A nanobody against La-related protein 1

The target was a fragment of La-related protein 1, isoform 2, an RNA-binding protein. The site was a helical surface, approached by a 116-residue nanobody whose positions are numbered sequentially along its chain.

Target sequence: MGSSHHHHHHSQELLKDYIKRQIEYYFSVDNLERDFFLRRKMDADGFLPITLIASFHRVQALTTDISLIFAALKDSKVVEIVDEKVRRREEPEKWPLPP

Starting nanobody: EVQLVESGGGLVQAGGSLRLSCAASGSTSGIDIMGWYRQAPGKQRVVVASILRNGITLYSNSVKGRFTISRDNAKNTVYLQMNSLKPEDTAVYYCWLLKVNGRDYWGQGTQVTVSS

Every structure and binding outcome here came from computation, and nothing was measured. In the starting model, the binder's CDR1 and CDR2 covered target Leu15, Tyr18 and Leu62, while CDR3 gathered around target Arg58. Binder Ser50 and the framework residues Tyr37, Val47 and Trp106 met the target between His57 and Ala61.

1. Against the target, the L58H + L98F variant was predicted to perform worse than the starting design. Binder Leu58 in CDR2 had packed against target Leu15 and Leu62, whereas histidine met Thr63 instead. In CDR3, Phe98 lay against target Arg58 as leucine had. The lost hydrophobic packing was a plausible cause, though neither substitution was tried alone.

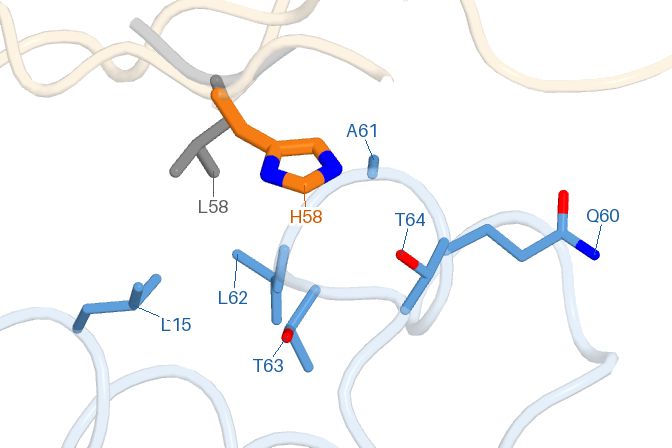
L58H beside target Leu15, Leu62 and Thr63, with the old side chain gray, the new one orange and target residues blue. Dashes in these pictures mark polar contacts in a single prediction; the text counts only contacts that most of the models share.

2. Introduced into the starting binder, D32E + L58V was a predicted improvement for binding. Glu32 in CDR1 kept aspartate's hydrogen bond and packing with target Tyr18, and the smaller Val58 still reached target Leu15 and Leu62. These unchanged contacts did not explain the gain. Both substitutions were carried forward.

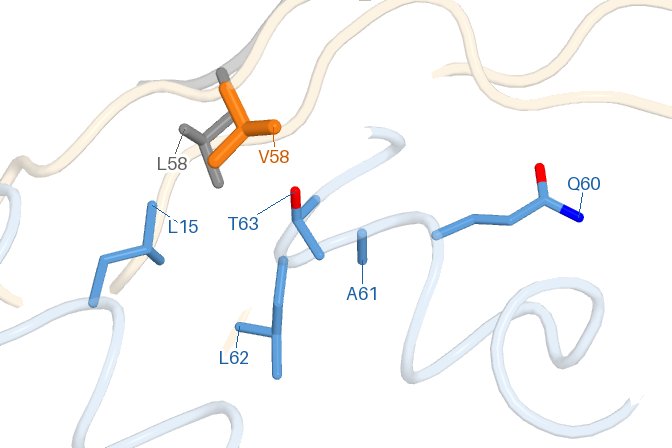
L58V beside target Leu15, Ala61 and Leu62.

3. Introducing G102F + D104E into CDR3 raised the binder's predicted affinity. Gly102 had offered only a backbone hydrogen bond to target Arg58. Phenylalanine kept it and laid its ring against target Arg21, Gln22 and Tyr25. The longer Glu104 preserved the salt bridge to Arg58, packed against that residue and hydrogen-bonded to target His57. These additions apparently outweighed losses elsewhere: binder Tyr37's packing and Val47's backbone hydrogen bond with target Gln60, and binder Trp96's packing on Arg58. This became the best design so far.

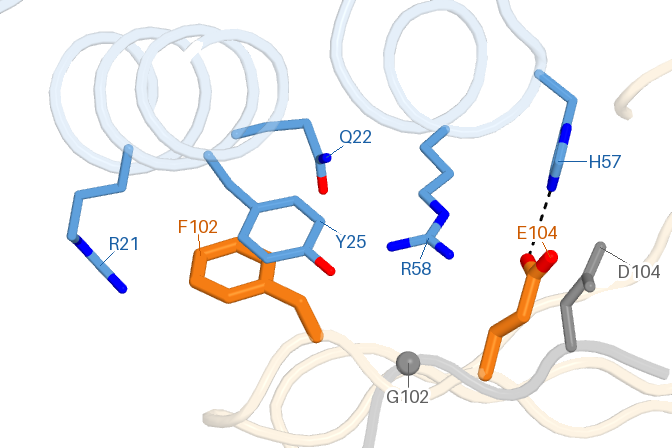
G102F and D104E with target Arg21, Gln22, Tyr25, His57 and Arg58.

4. The S50L + L52R + F102L variant performed far worse in the models than the best design so far. No reliable pose emerged, so its contacts were unknown. In CDR2, leucine could not make Ser50's hydrogen bond to the backbone of target Ala61, and arginine brought charge where Leu52 had packed against target Tyr18 and Leu62. The ring at binder position 102 was also gone. Any of these could have contributed.

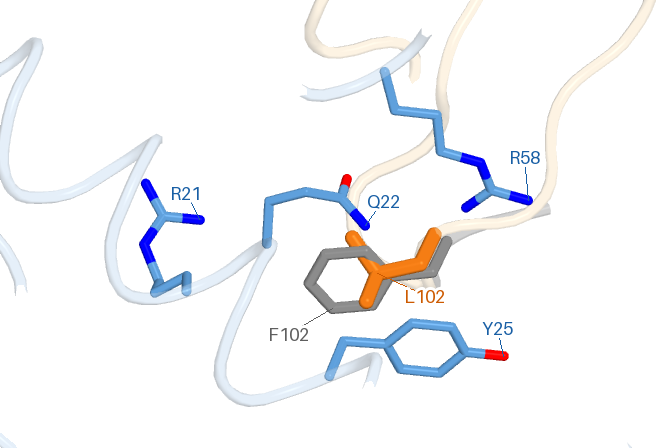
F102L laid onto the earlier design's pose, near target Arg21, Gln22, Tyr25 and Arg58.

5. Here S50L + N54V sharply lowered predicted binding. Again the complex could not be modeled with confidence. Binder Asn54 in CDR2 had only grazed target Leu14 and Tyr18, while Ser50 both packed against and hydrogen-bonded to target Ala61. That made the serine's replacement the likelier cause.

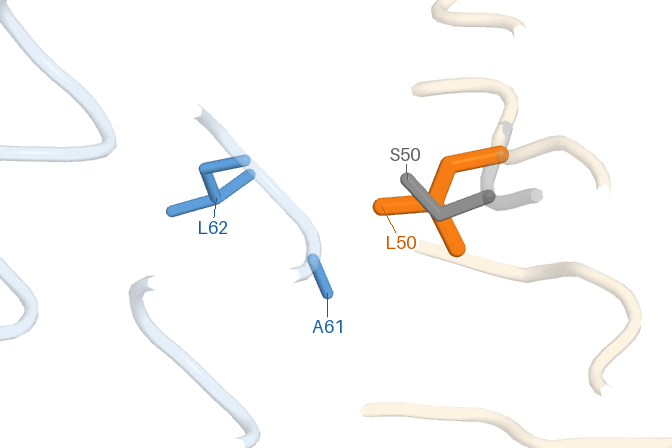
S50L beside target Ala61 and Leu62.

6. Modeling suggested that, upon L52R + F102Y, the binder lost much of its affinity. Its placement on the target was uncertain. Tyrosine preserved the ring at binder position 102 and added only a hydroxyl, so a charged arginine against target Tyr18 and Leu62 seemed the greater disruption, although tyrosine was not cleared.

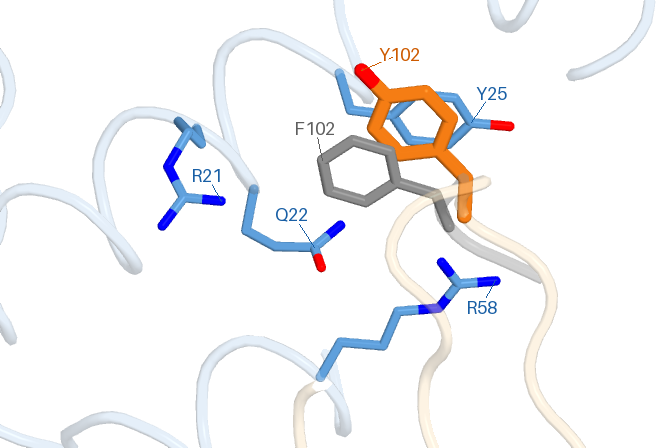
F102Y superimposed on the earlier design's pose, near target Arg21, Gln22, Tyr25 and Arg58.

7. The L52Q + E104V variant was predicted to perform far worse than the best design so far. It yielded no dependable pose. Glutamine put a polar amide in place of binder Leu52's hydrophobic side chain, and valine removed the carboxylate that had paired with target Arg58. Either change might have weakened the interface.

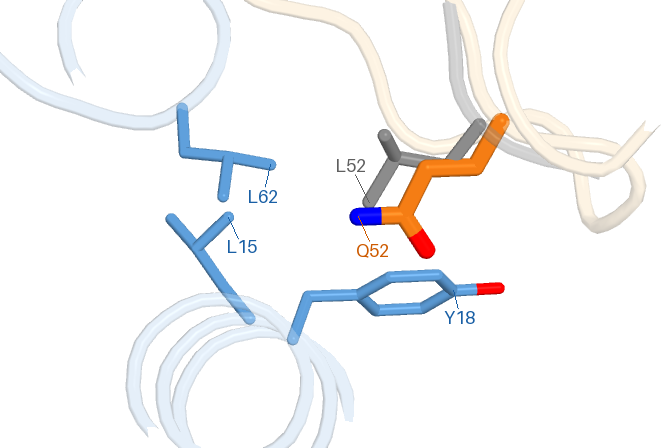
L52Q laid onto the earlier design's pose, with target Leu15, Tyr18 and Leu62.

8. In this binder, S50G + L98K + F102L was a large setback for predicted binding. The model settled on no convincing arrangement. Glycine removed binder Ser50's hydroxyl, leucine replaced the Phe102 ring, and lysine put a positive charge where Leu98 had rested on target Arg58. Repulsion was plausible but could not be separated from the other losses.

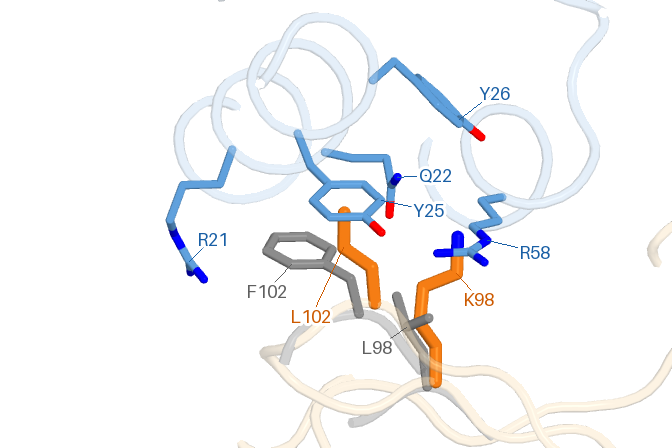
F102L and L98K placed on the earlier design's pose, near target Arg21, Gln22, Tyr25 and Arg58.

9. Introducing L52W + L98G + F102M greatly lowered the modeled affinity. Binder Trp52 still packed against target Tyr18 and Leu62, but Gly98 scarcely reached target Arg58. Met102 lay against target Gln22, Tyr25 and Arg58, without the former Arg21 contact or backbone hydrogen bond. The pose shifted, breaking the hydrogen bonds from binder Glu32 to target Tyr18 and from Glu104 to target His57, and pulling binder Ile56 off target Ser11. More bulk in CDR2 and less in CDR3 may have unseated the binder.

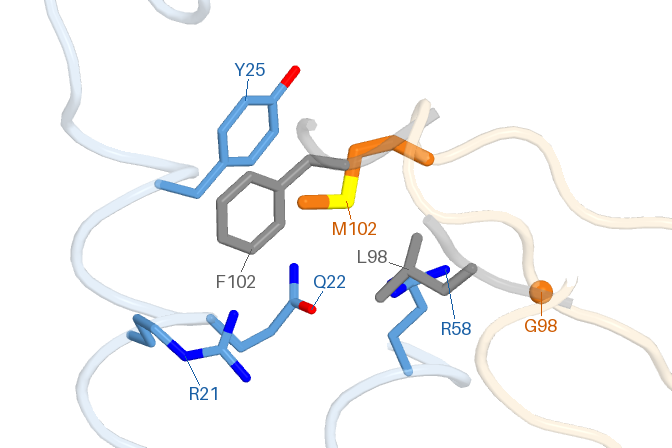
F102M and L98G with target Arg21, Gln22, Tyr25 and Arg58.

10. Against the target, the S50F + L98H variant was computed to perform far worse than the best design so far. No trustworthy pose was obtained. Phenylalanine probably needed more room than binder Ser50 had beside target Ala61, and it could not replace the hydrogen bond. Histidine also made the binder's contact site for target Arg58 more polar.

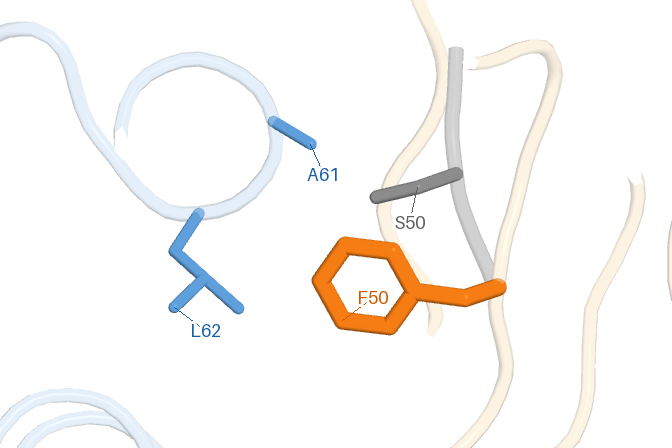
S50F next to target Ala61 and Leu62.

11. Here E32S + N54E + I56L raised predicted binding. Binder Ser32 gave up the hydrogen bond to target Tyr18 and barely reached it. Glu54 took over that bond and packed against target Leu14 and Tyr18, which asparagine had only brushed. Leu56 in CDR2 kept isoleucine's contacts with target Ser11 and Leu14, while binder Leu52 traded target Leu62 for Leu14. A closer fit of CDR2 along this helix may have explained the gain. All three substitutions were carried forward.

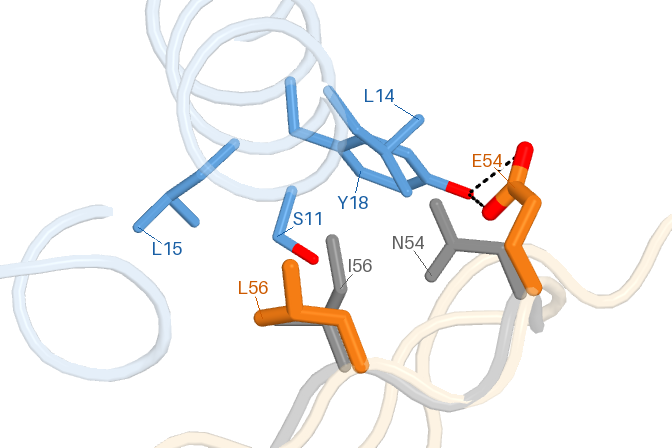
I56L and N54E with target Ser11, Leu14, Leu15 and Tyr18.

12. Modeling suggested that, upon E54D + V58K, the binder lost affinity. The shorter Asp54 kept the hydrogen bond to target Tyr18 and the contact with Leu14, but no longer packed on the tyrosine. Binder Val58 had by then only skimmed target Leu15, Ala61 and Leu62; lysine packed on Leu62, bringing charge near a hydrophobic patch. Binder Leu52 also lost target Leu14. The hydrogen bond alone appeared insufficient.

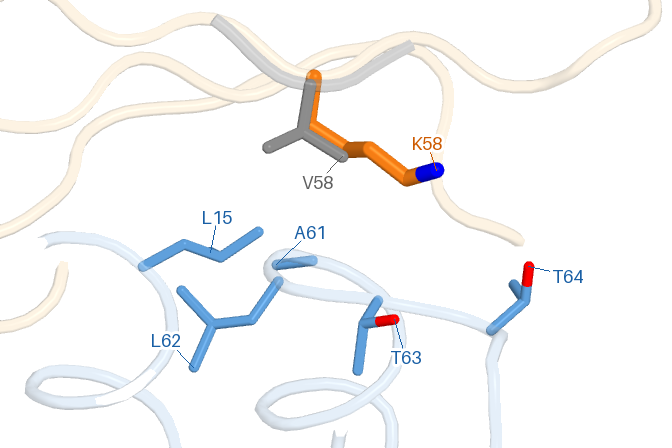
V58K near target Leu15, Ala61, Leu62 and Thr63.

13. The S32R + S50M variant was predicted to perform far worse than the best design so far. Binder Arg32 packed against target Tyr18 and Arg21, reaching further than serine but bringing like charges together. Met50 still touched target Ala61 but made no hydrogen bond. Binder Val47 lost its packing on target Gln60, as did Trp96 on Ala61. Repulsion and a poorer fit at Ala61 could both have mattered.

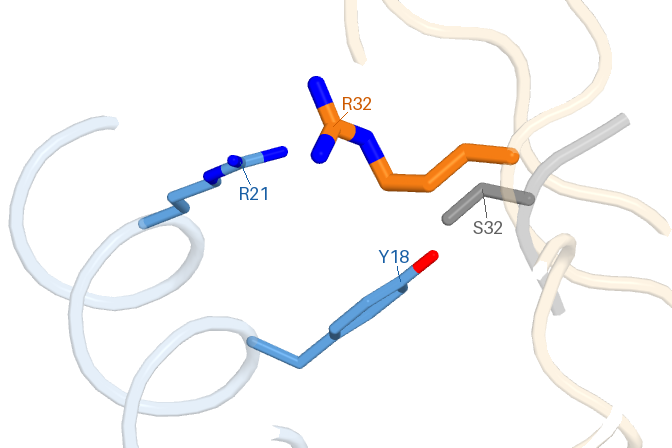
S32R beside target Tyr18 and Arg21.

14. Introduced into this binder, L52M + L56I was roughly neutral for predicted binding. Met52 kept target Tyr18 and exchanged Leu14 for Leu15 and Leu62, while Ile56 held target Ser11 and Leu14 as leucine had. Both positions seemed to accept a hydrophobic side chain of similar size. Neither substitution was kept.

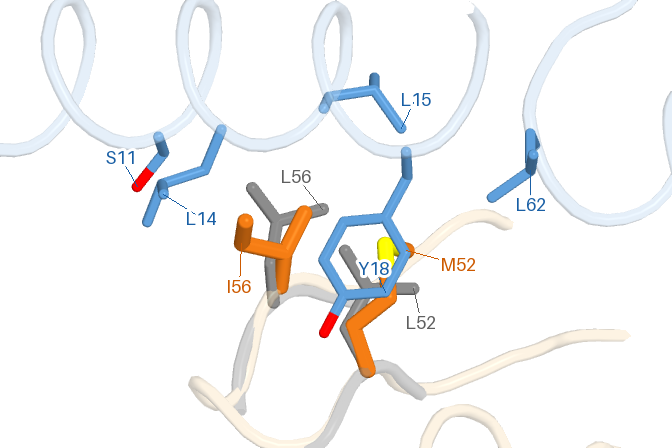
L52M and L56I with target Ser11, Leu14, Leu15, Tyr18 and Leu62.

15. Introducing L56I + V100S left the computed affinity about the same. Binder Ile56 again packed on target Ser11 and Leu14, and neither valine nor serine at CDR3 position 100 made a steady contact. Binder Leu52 lost target Leu14 at no evident cost. This suggested that I56L had contributed little in variant 11. The best design so far stood.

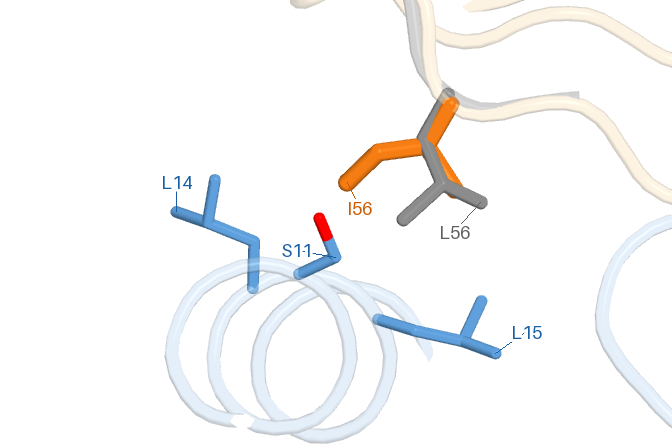
L56I beside target Ser11, Leu14 and Leu15.

16. The M34I + E54N + F102G variant performed far worse in the models than the best design so far. Binder position 34 in CDR1 had no steady contact before or after. Asn54 packed on target Tyr18 but lost the hydrogen bond and Leu14. Gly102 kept the backbone hydrogen bond to target Arg58 while abandoning Arg21, Gln22 and Tyr25. The pose shifted, with binder Ile33 and Leu52 moving toward target Ala61 and Leu62, and Val47 regaining its backbone bond to target Gln60. Undoing two earlier substitutions probably drove the loss, though an internal effect of M34I remained possible.

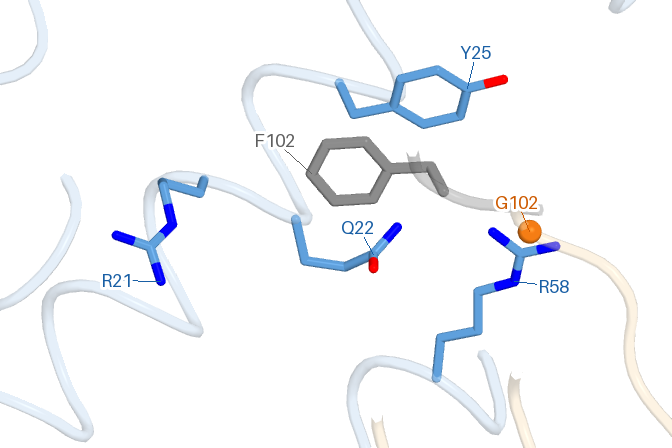
F102G with target Arg21, Gln22, Tyr25 and Arg58.

Variant 11 was the best design overall. It carried D32S + N54E + I56L + L58V + G102F + D104E relative to the start, had a confidently modeled interface and was predicted to bind far better.

Final nanobody: EVQLVESGGGLVQAGGSLRLSCAASGSTSGISIMGWYRQAPGKQRVVVASILREGLTVYSNSVKGRFTISRDNAKNTVYLQMNSLKPEDTAVYYCWLLKVNFREYWGQGTQVTVSS

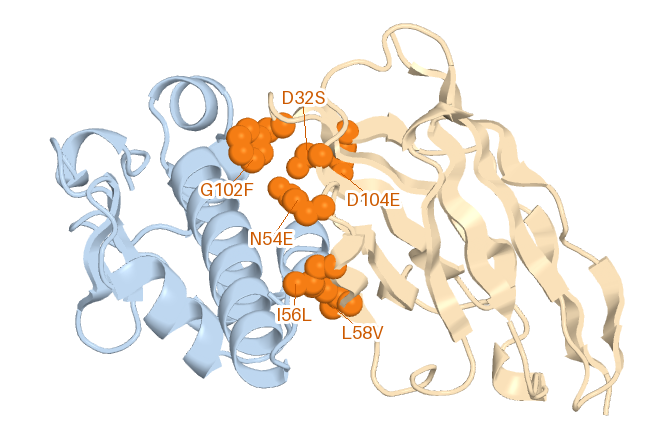
The final complex, with the target pale blue, the binder pale orange and side chains that differ from the start as orange spheres.

The predictions favored a binder that held both the Tyr18 helix and the region around target Arg58, although substitutions always came in groups, so individual preferences remained inferences. On the first surface, they favored binder Glu54 for both packing and hydrogen bonding with Tyr18, and medium-sized hydrophobic residues at binder positions 52 (leucine or methionine) and 56 (leucine or isoleucine). In CDR3, they favored Phe102 against target Arg21, Gln22 and Tyr25, with Glu104 and Leu98 against Arg58. Binder Ile33, Tyr37, Val47, Trp96 and Trp106 completed the interface but were never varied.

The models also favored the small, hydrogen-bonding Ser50 beside target Ala61, since every variant replacing it fared far worse, as did every variant replacing Phe102. Changes to avoid were positive charges at binder positions 32 and 98 near the target's arginines, arginine, glutamine or tryptophan at 52, histidine or lysine at 58, and loss of the acidic side chain at 104.